Designing a nanobody against a Flammeovirgaceae SmpA/OmlA protein

Target, the lipoprotein SmpA/OmlA domain-containing protein from a Flammeovirgaceae bacterium: MINHILLYKPNIDKLSTKTFILSIKFKYFAYLVVVLCSCYPTPKVQGFDQNQWEKDLVECNNYRTKQGAPLLINQKDVVLGSNQNEIISLLGSPTKQRLDKRNRKFFFYQLNCENTIELSIRFNAIGAAKEIMIVN

Starting nanobody binder, numbered sequentially along its chain: QVKLQESGGGLVQPGGSLRLSCASSVPISSLVAMGWYRQAPGKQRELVAGIYSSGSTSYADSVKGRFTISRDDAKNTVFLQMNSLTTEDTAVYYCNAYAPADGGVNKYWGQGTQVTVSS

All structures and binding outcomes here are computational predictions, not measurements.

Variant 1. Q: The binder's Ala33, in CDR1, grazes the target's Val58. Is the A33T variant expected to keep, gain or lose binding?
A: It is likely to lose binding, so the starting design remains the template, the best design so far. The variant has no reliable modelled pose. Threonine's branched side chain may be too bulky here, but there are no contacts to confirm this.

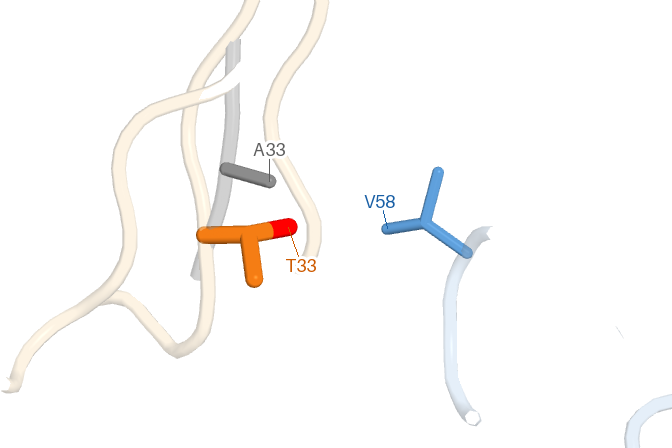
A33T beside target Val58, with the old side chain in gray, the new one in orange and the target in blue. In every panel, a dashed line is a polar contact in that particular model; the text goes by what most predictions agree on, which may be fewer bonds.

Variant 2. Q: Val32, also in CDR1, only brushes target Leu57. If you tried V32Y, what outcome would you anticipate?
A: An improvement in predicted binding, and this becomes the template. Tyr32 lies against target Leu57 and Thr95 and hydrogen-bonds to the Pro94 backbone, while binder Val105 also settles against Leu57. The larger ring probably covers surface that valine cannot reach.

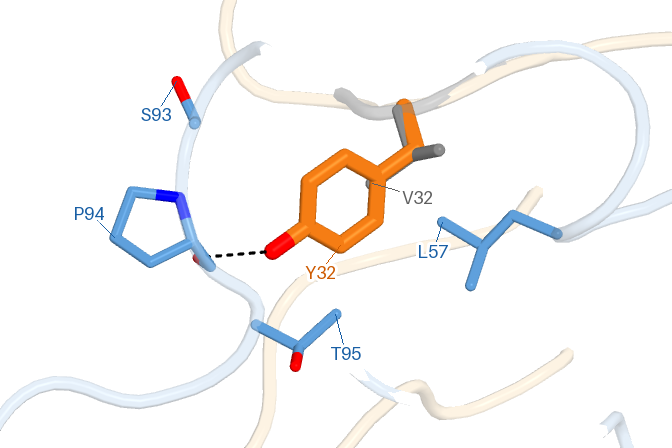
V32Y with target Leu57, Ser93, Pro94 and Thr95.

Variant 3. Q: Binder Tyr32 contacts target Leu57, Pro94 and Thr95, and Ser54 in CDR2 hydrogen-bonds to target Glu54 through backbone and side chain. If Y32Q+S54Y were the only difference from the template, would binding remain the same?
A: No, it is predicted to decrease sharply, and no dependable pose emerges. Losing the ring at 32 or crowding the polar contact at 54 could each be responsible.

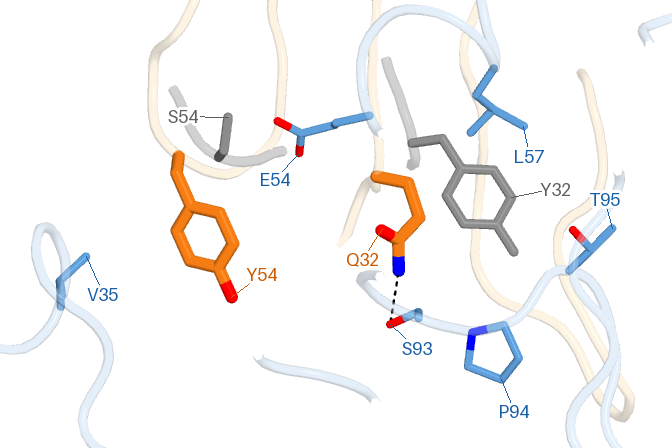
Y32Q+S54Y with target residues including Glu54, Leu57, Pro94 and Thr95.

Variant 4. Q: Ser56 in CDR2 lightly touches target Asn51, Glu54 and Lys55. Is the S56D variant a stronger binder?
A: No, it is predicted to be much weaker and cannot be placed on the target with confidence. Aspartate may be repelled by Glu54 despite the neighbouring lysine, or may simply fit less well than serine.

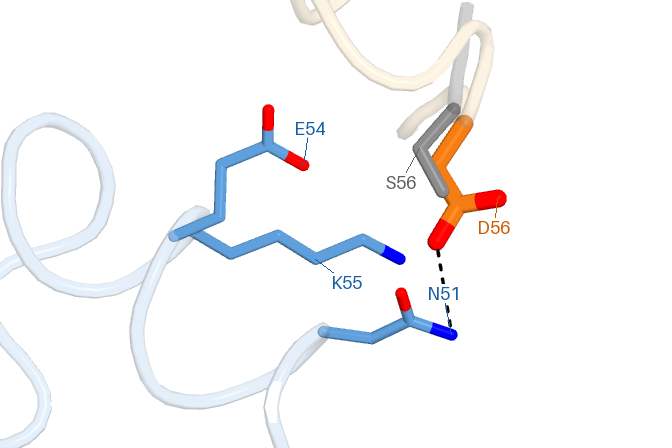
S56D with target Asn51, Glu54 and Lys55.

Variant 5. Q: Tyr98 in CDR3 rests against target Val58. How would you characterise the impact of Y98F on the bound state?
A: Its computed stability is essentially unaltered, so the template keeps tyrosine. Phe98 also rests against Val58, suggesting that the hydroxyl adds little to this nonpolar contact.

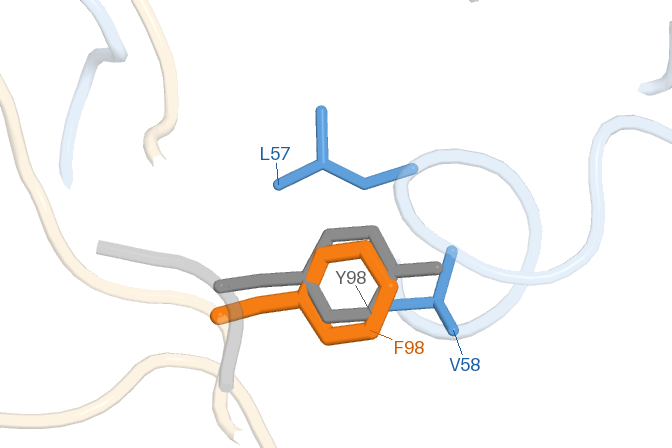
Y98F with target Leu57 and Val58.

Variant 6. Q: Binder Tyr32 meets target Leu57 and Thr95 and bonds to the Pro94 backbone, while binder Tyr98 meets Val58. Does Y32F+Y98A do anything to binding at all?
A: Not really. It is predicted to be neutral and is not carried forward. Phe32 keeps the packing without the hydrogen bond, Ala98 still touches Val58, and binder Lys107 gains a hydrogen bond to the Val58 backbone. Neither the hydroxyl at 32 nor the ring at 98 seems essential, although gains and losses could be cancelling.

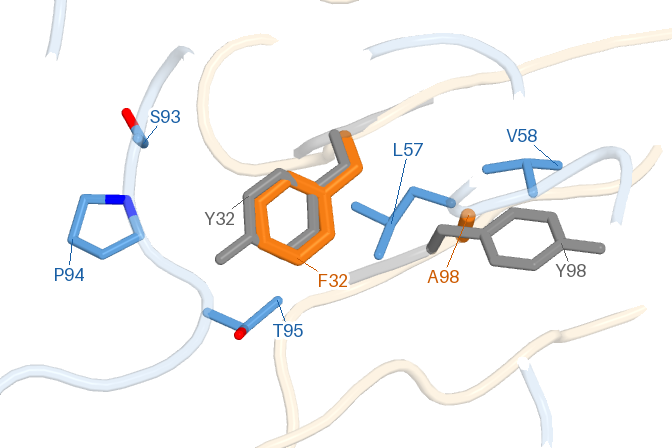
Y32F+Y98A with target Leu57, Val58, Ser93, Pro94 and Thr95.

Variant 7. Q: Binder Ala33 grazes target Val58, and binder Tyr98 sits against it. Should A33S+Y98H keep, gain or lose binding?
A: It is likely to gain binding, and both replacements enter the template. Ser33 and His98 meet Val58 much as their predecessors do. Binder Tyr52 gains packing against target Glu59, while Tyr32 loses its bond to target Pro94. These shifts do not clearly explain the gain, and neither replacement can be credited alone.

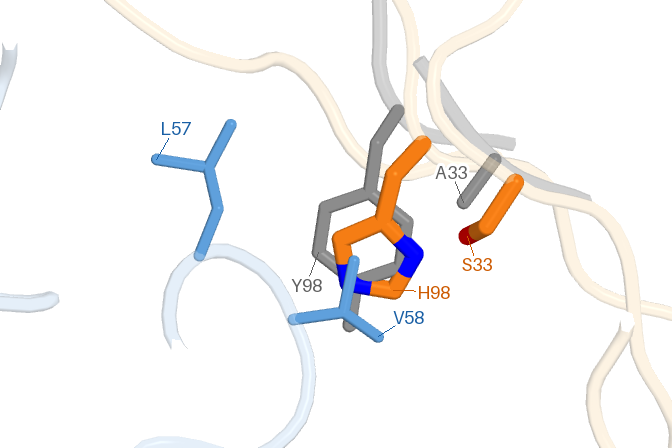
A33S+Y98H with target Leu57 and Val58.

Variant 8. Q: In CDR2, Tyr52 lies against target Glu54, Lys55, Val58 and Glu59 and hydrogen-bonds to Glu59, while Ser56 bonds to target Lys55. What would you anticipate from Y52W+S56E?
A: A steep decline in predicted binding, with no trustworthy pose. Tryptophan is larger and lacks tyrosine's hydroxyl, and glutamate brings length and negative charge toward an acidic surface. Either might disrupt the fit.

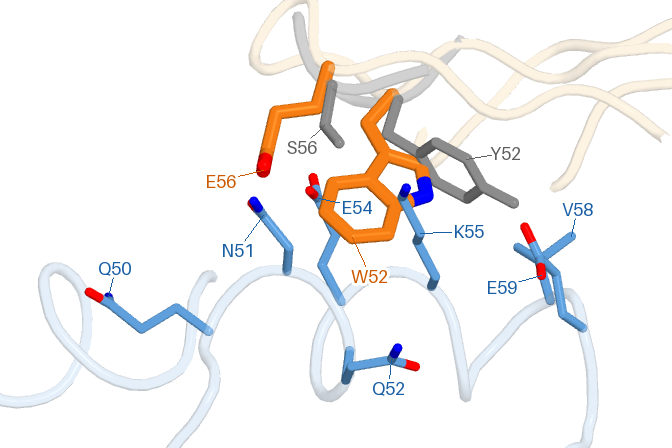
Y52W+S56E laid onto the template's pose, with target residues including Asn51, Glu54, Lys55, Val58 and Glu59.

Variant 9. Q: Ser53 in CDR2 hydrogen-bonds to target Glu54 through backbone and side chain. With S53Y as the only difference, would binding remain the same?
A: No, it is expected to fall greatly. Tyr53 keeps only the backbone bond. Binder Ser56 gains a bond to Glu54, but Tyr52 loses its packing against target Glu59. The bulky ring may push the loop out of its preferred position.

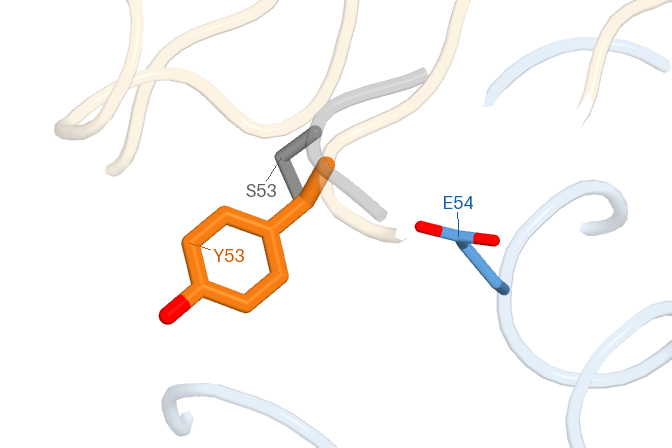
S53Y with target Glu54.

Variant 10. Q: Pro100 in CDR3 makes no consistent contact with the target. Is the P100L variant a stronger binder?
A: Yes, it is predicted to be much stronger, and it becomes the template. Leu100 sits against target Ser93. Binder Tyr32 now also packs against target Glu54 and Val58 and hydrogen-bonds to the Glu54 backbone. Leucine offers more reach and backbone freedom than proline, which may help the neighbouring loop settle too.

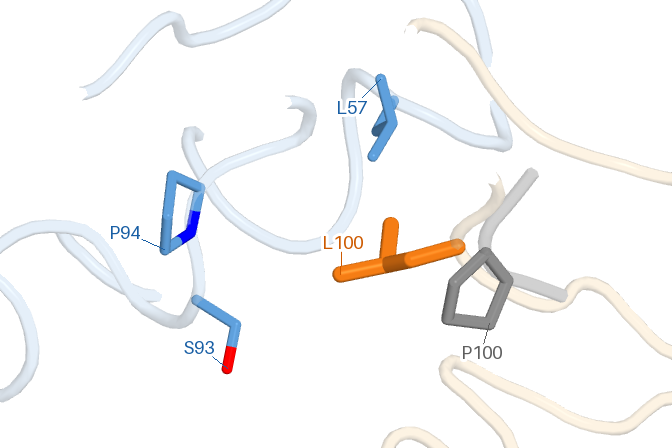
P100L with target Leu57, Ser93 and Pro94.

Variant 11. Q: In this template, binder Ser53 hydrogen-bonds to target Glu54 through its side chain. How does S53D affect the bound state?
A: Its modelled stability is about the same, and serine stays. Asp53 only grazes Glu54, so that hydrogen bond appears dispensable. This suggests that tyrosine's cost at this position comes more from bulk than from the missing bond.

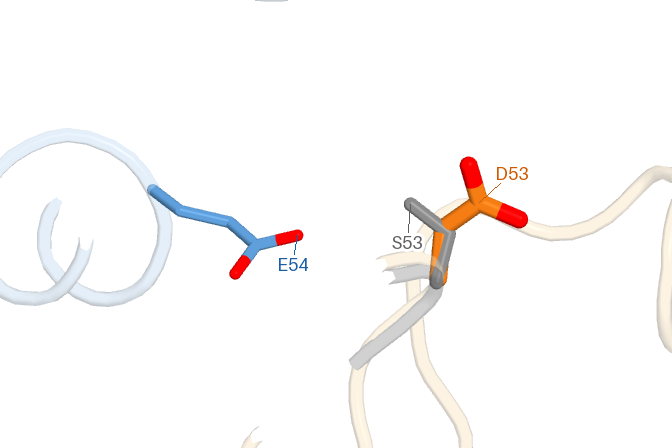
S53D with target Glu54.

Variant 12. Q: Ser58 in CDR2 hydrogen-bonds to target Lys55 and Glu59. Does S58W do anything to binding?
A: Yes, it greatly weakens predicted binding. Trp58 leans on Glu59 without those hydrogen bonds, and binder Leu47 and Tyr52 lose their packing against that glutamate. A small hydroxyl seems to suit this charged pair, whereas a large ring probably displaces its neighbours.

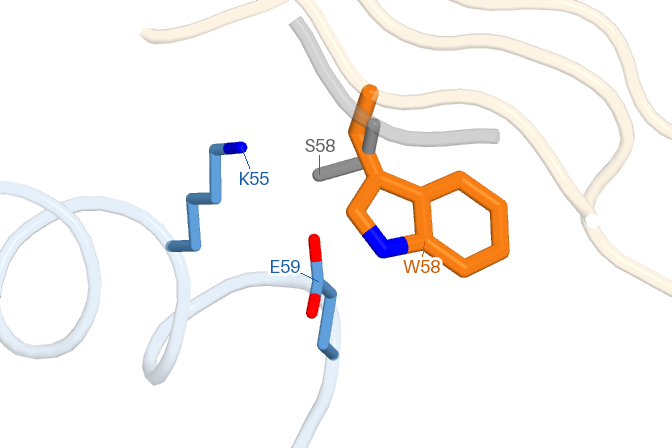
S58W with target Lys55 and Glu59.

Variant 13. Q: Ala101 in CDR3 just brushes target Thr95. Is A101Q expected to keep, gain or lose binding?
A: It is likely to keep it, and the template is unchanged. Gln101 finds no lasting contact, and the backbone of binder Gly103 loses its hydrogen bond to target Asn115. Neither that bond nor the side chain at 101 appears to contribute much.

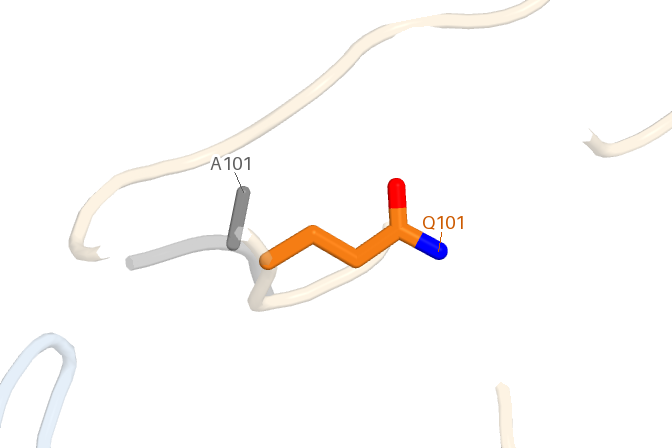
A101Q, with no target residue close enough to be drawn.

Variant 14. Q: Binder Tyr32 lies against target Glu54, Leu57 and Val58, and hydrogen-bonds to Arg64 and the Glu54 backbone. Asp102 in CDR3 skims target Thr95 and Lys96. If you tried Y32V+D102W, what would you expect?
A: A large decline in computed binding. Val32 reaches only Leu57, and Trp102 makes no consistent contact. Binder Leu100 moves from target Ser93 to Thr95, while binder Leu47 loses its packing against Glu59 and Ser53 its bond to Glu54. Removing the ring at 32 is a plausible cause, given variant 2, but Trp102 may share the blame.

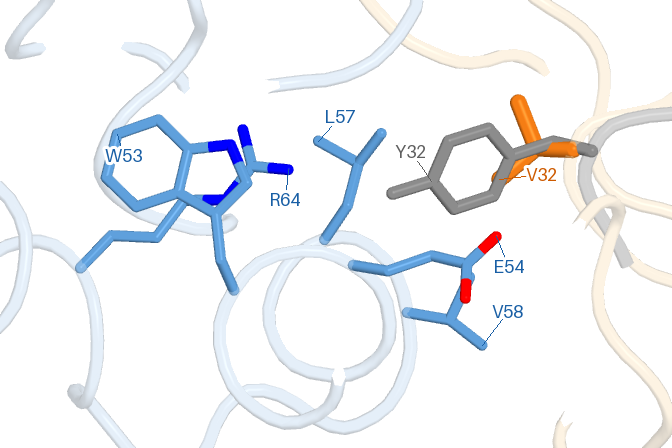
Y32V with target Trp53, Glu54, Leu57, Val58 and Arg64.

Variant 15. Q: Binder Tyr32 contacts target Glu54, Leu57, Val58 and Arg64, and binder Ser56 hydrogen-bonds to Lys55. If Y32M+S56Q were the only difference, would binding remain the same?
A: No, it is predicted to decrease sharply. Met32 touches only Leu57. Gln56 packs against target Asn51 and bonds to its backbone and to Glu54, but neither it nor binder Ser58 now bonds to Lys55. The new contacts apparently cannot make up for the losses, though the replacements' effects cannot be separated.

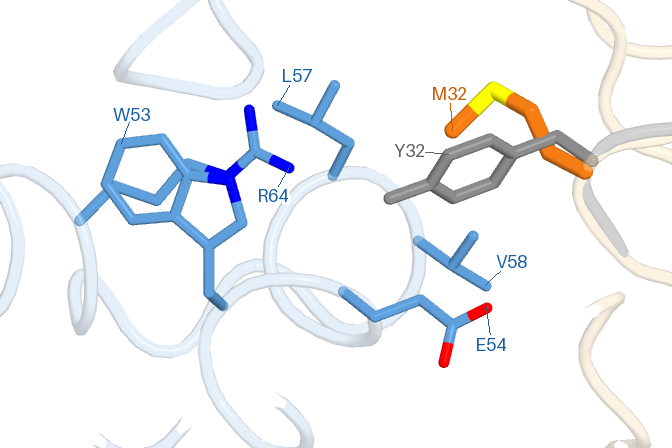
Y32M with target Trp53, Glu54, Leu57, Val58 and Arg64.

The best design overall is variant 10, which carries V32Y+A33S+Y98H+P100L. It has a confidently modelled interface and is predicted to bind far better than the starting nanobody.

Final sequence: QVKLQESGGGLVQPGGSLRLSCASSVPISSLYSMGWYRQAPGKQRELVAGIYSSGSTSYADSVKGRFTISRDDAKNTVFLQMNSLTTEDTAVYYCNAHALADGGVNKYWGQGTQVTVSS

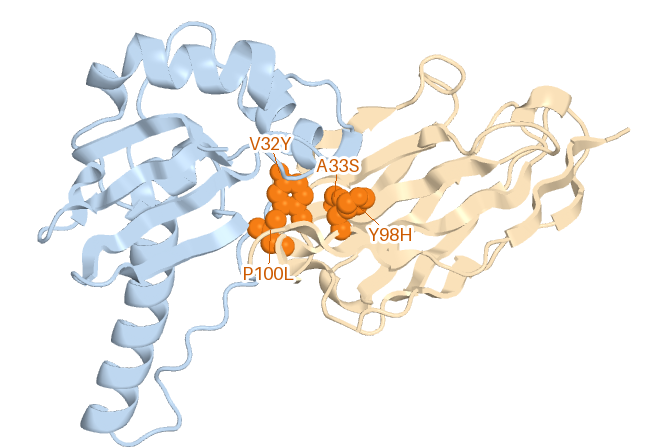
The whole final complex, with the target in pale blue, the binder in pale orange and the side chains that differ from the start as orange spheres.

The predictions favor a binder that grips the target's helical surface from Glu54 to Glu59 and also reaches Ser93 to Thr95. The clearest gains come from tyrosine at binder position 32, covering target Glu54, Leu57 and Val58, and leucine at 100, against target Ser93. Phenylalanine may also serve at 32, though it appears only in a paired replacement on an earlier template. Binder Val105 and framework Leu47 add packing against target Leu57 and Glu59, respectively.

In CDR2, the predictions favor keeping Tyr52 among small polar residues, with Ser54, Ser56, Ser58 and the Thr57 backbone hydrogen-bonding to the target's charged Glu54, Lys55 and Glu59. Binder position 53 accepts serine or aspartate, 101 accepts alanine or glutamine, and 98 accepts several side chains against target Val58, with histidine favored in combination with Ser33.

They disfavor threonine at 33, aspartate at 56 and large aromatic rings at 53 or 58. Tryptophan at 52 or 102, tyrosine at 54, longer side chains at 56 and glutamine or methionine at 32 also look risky, although that evidence comes only from paired replacements.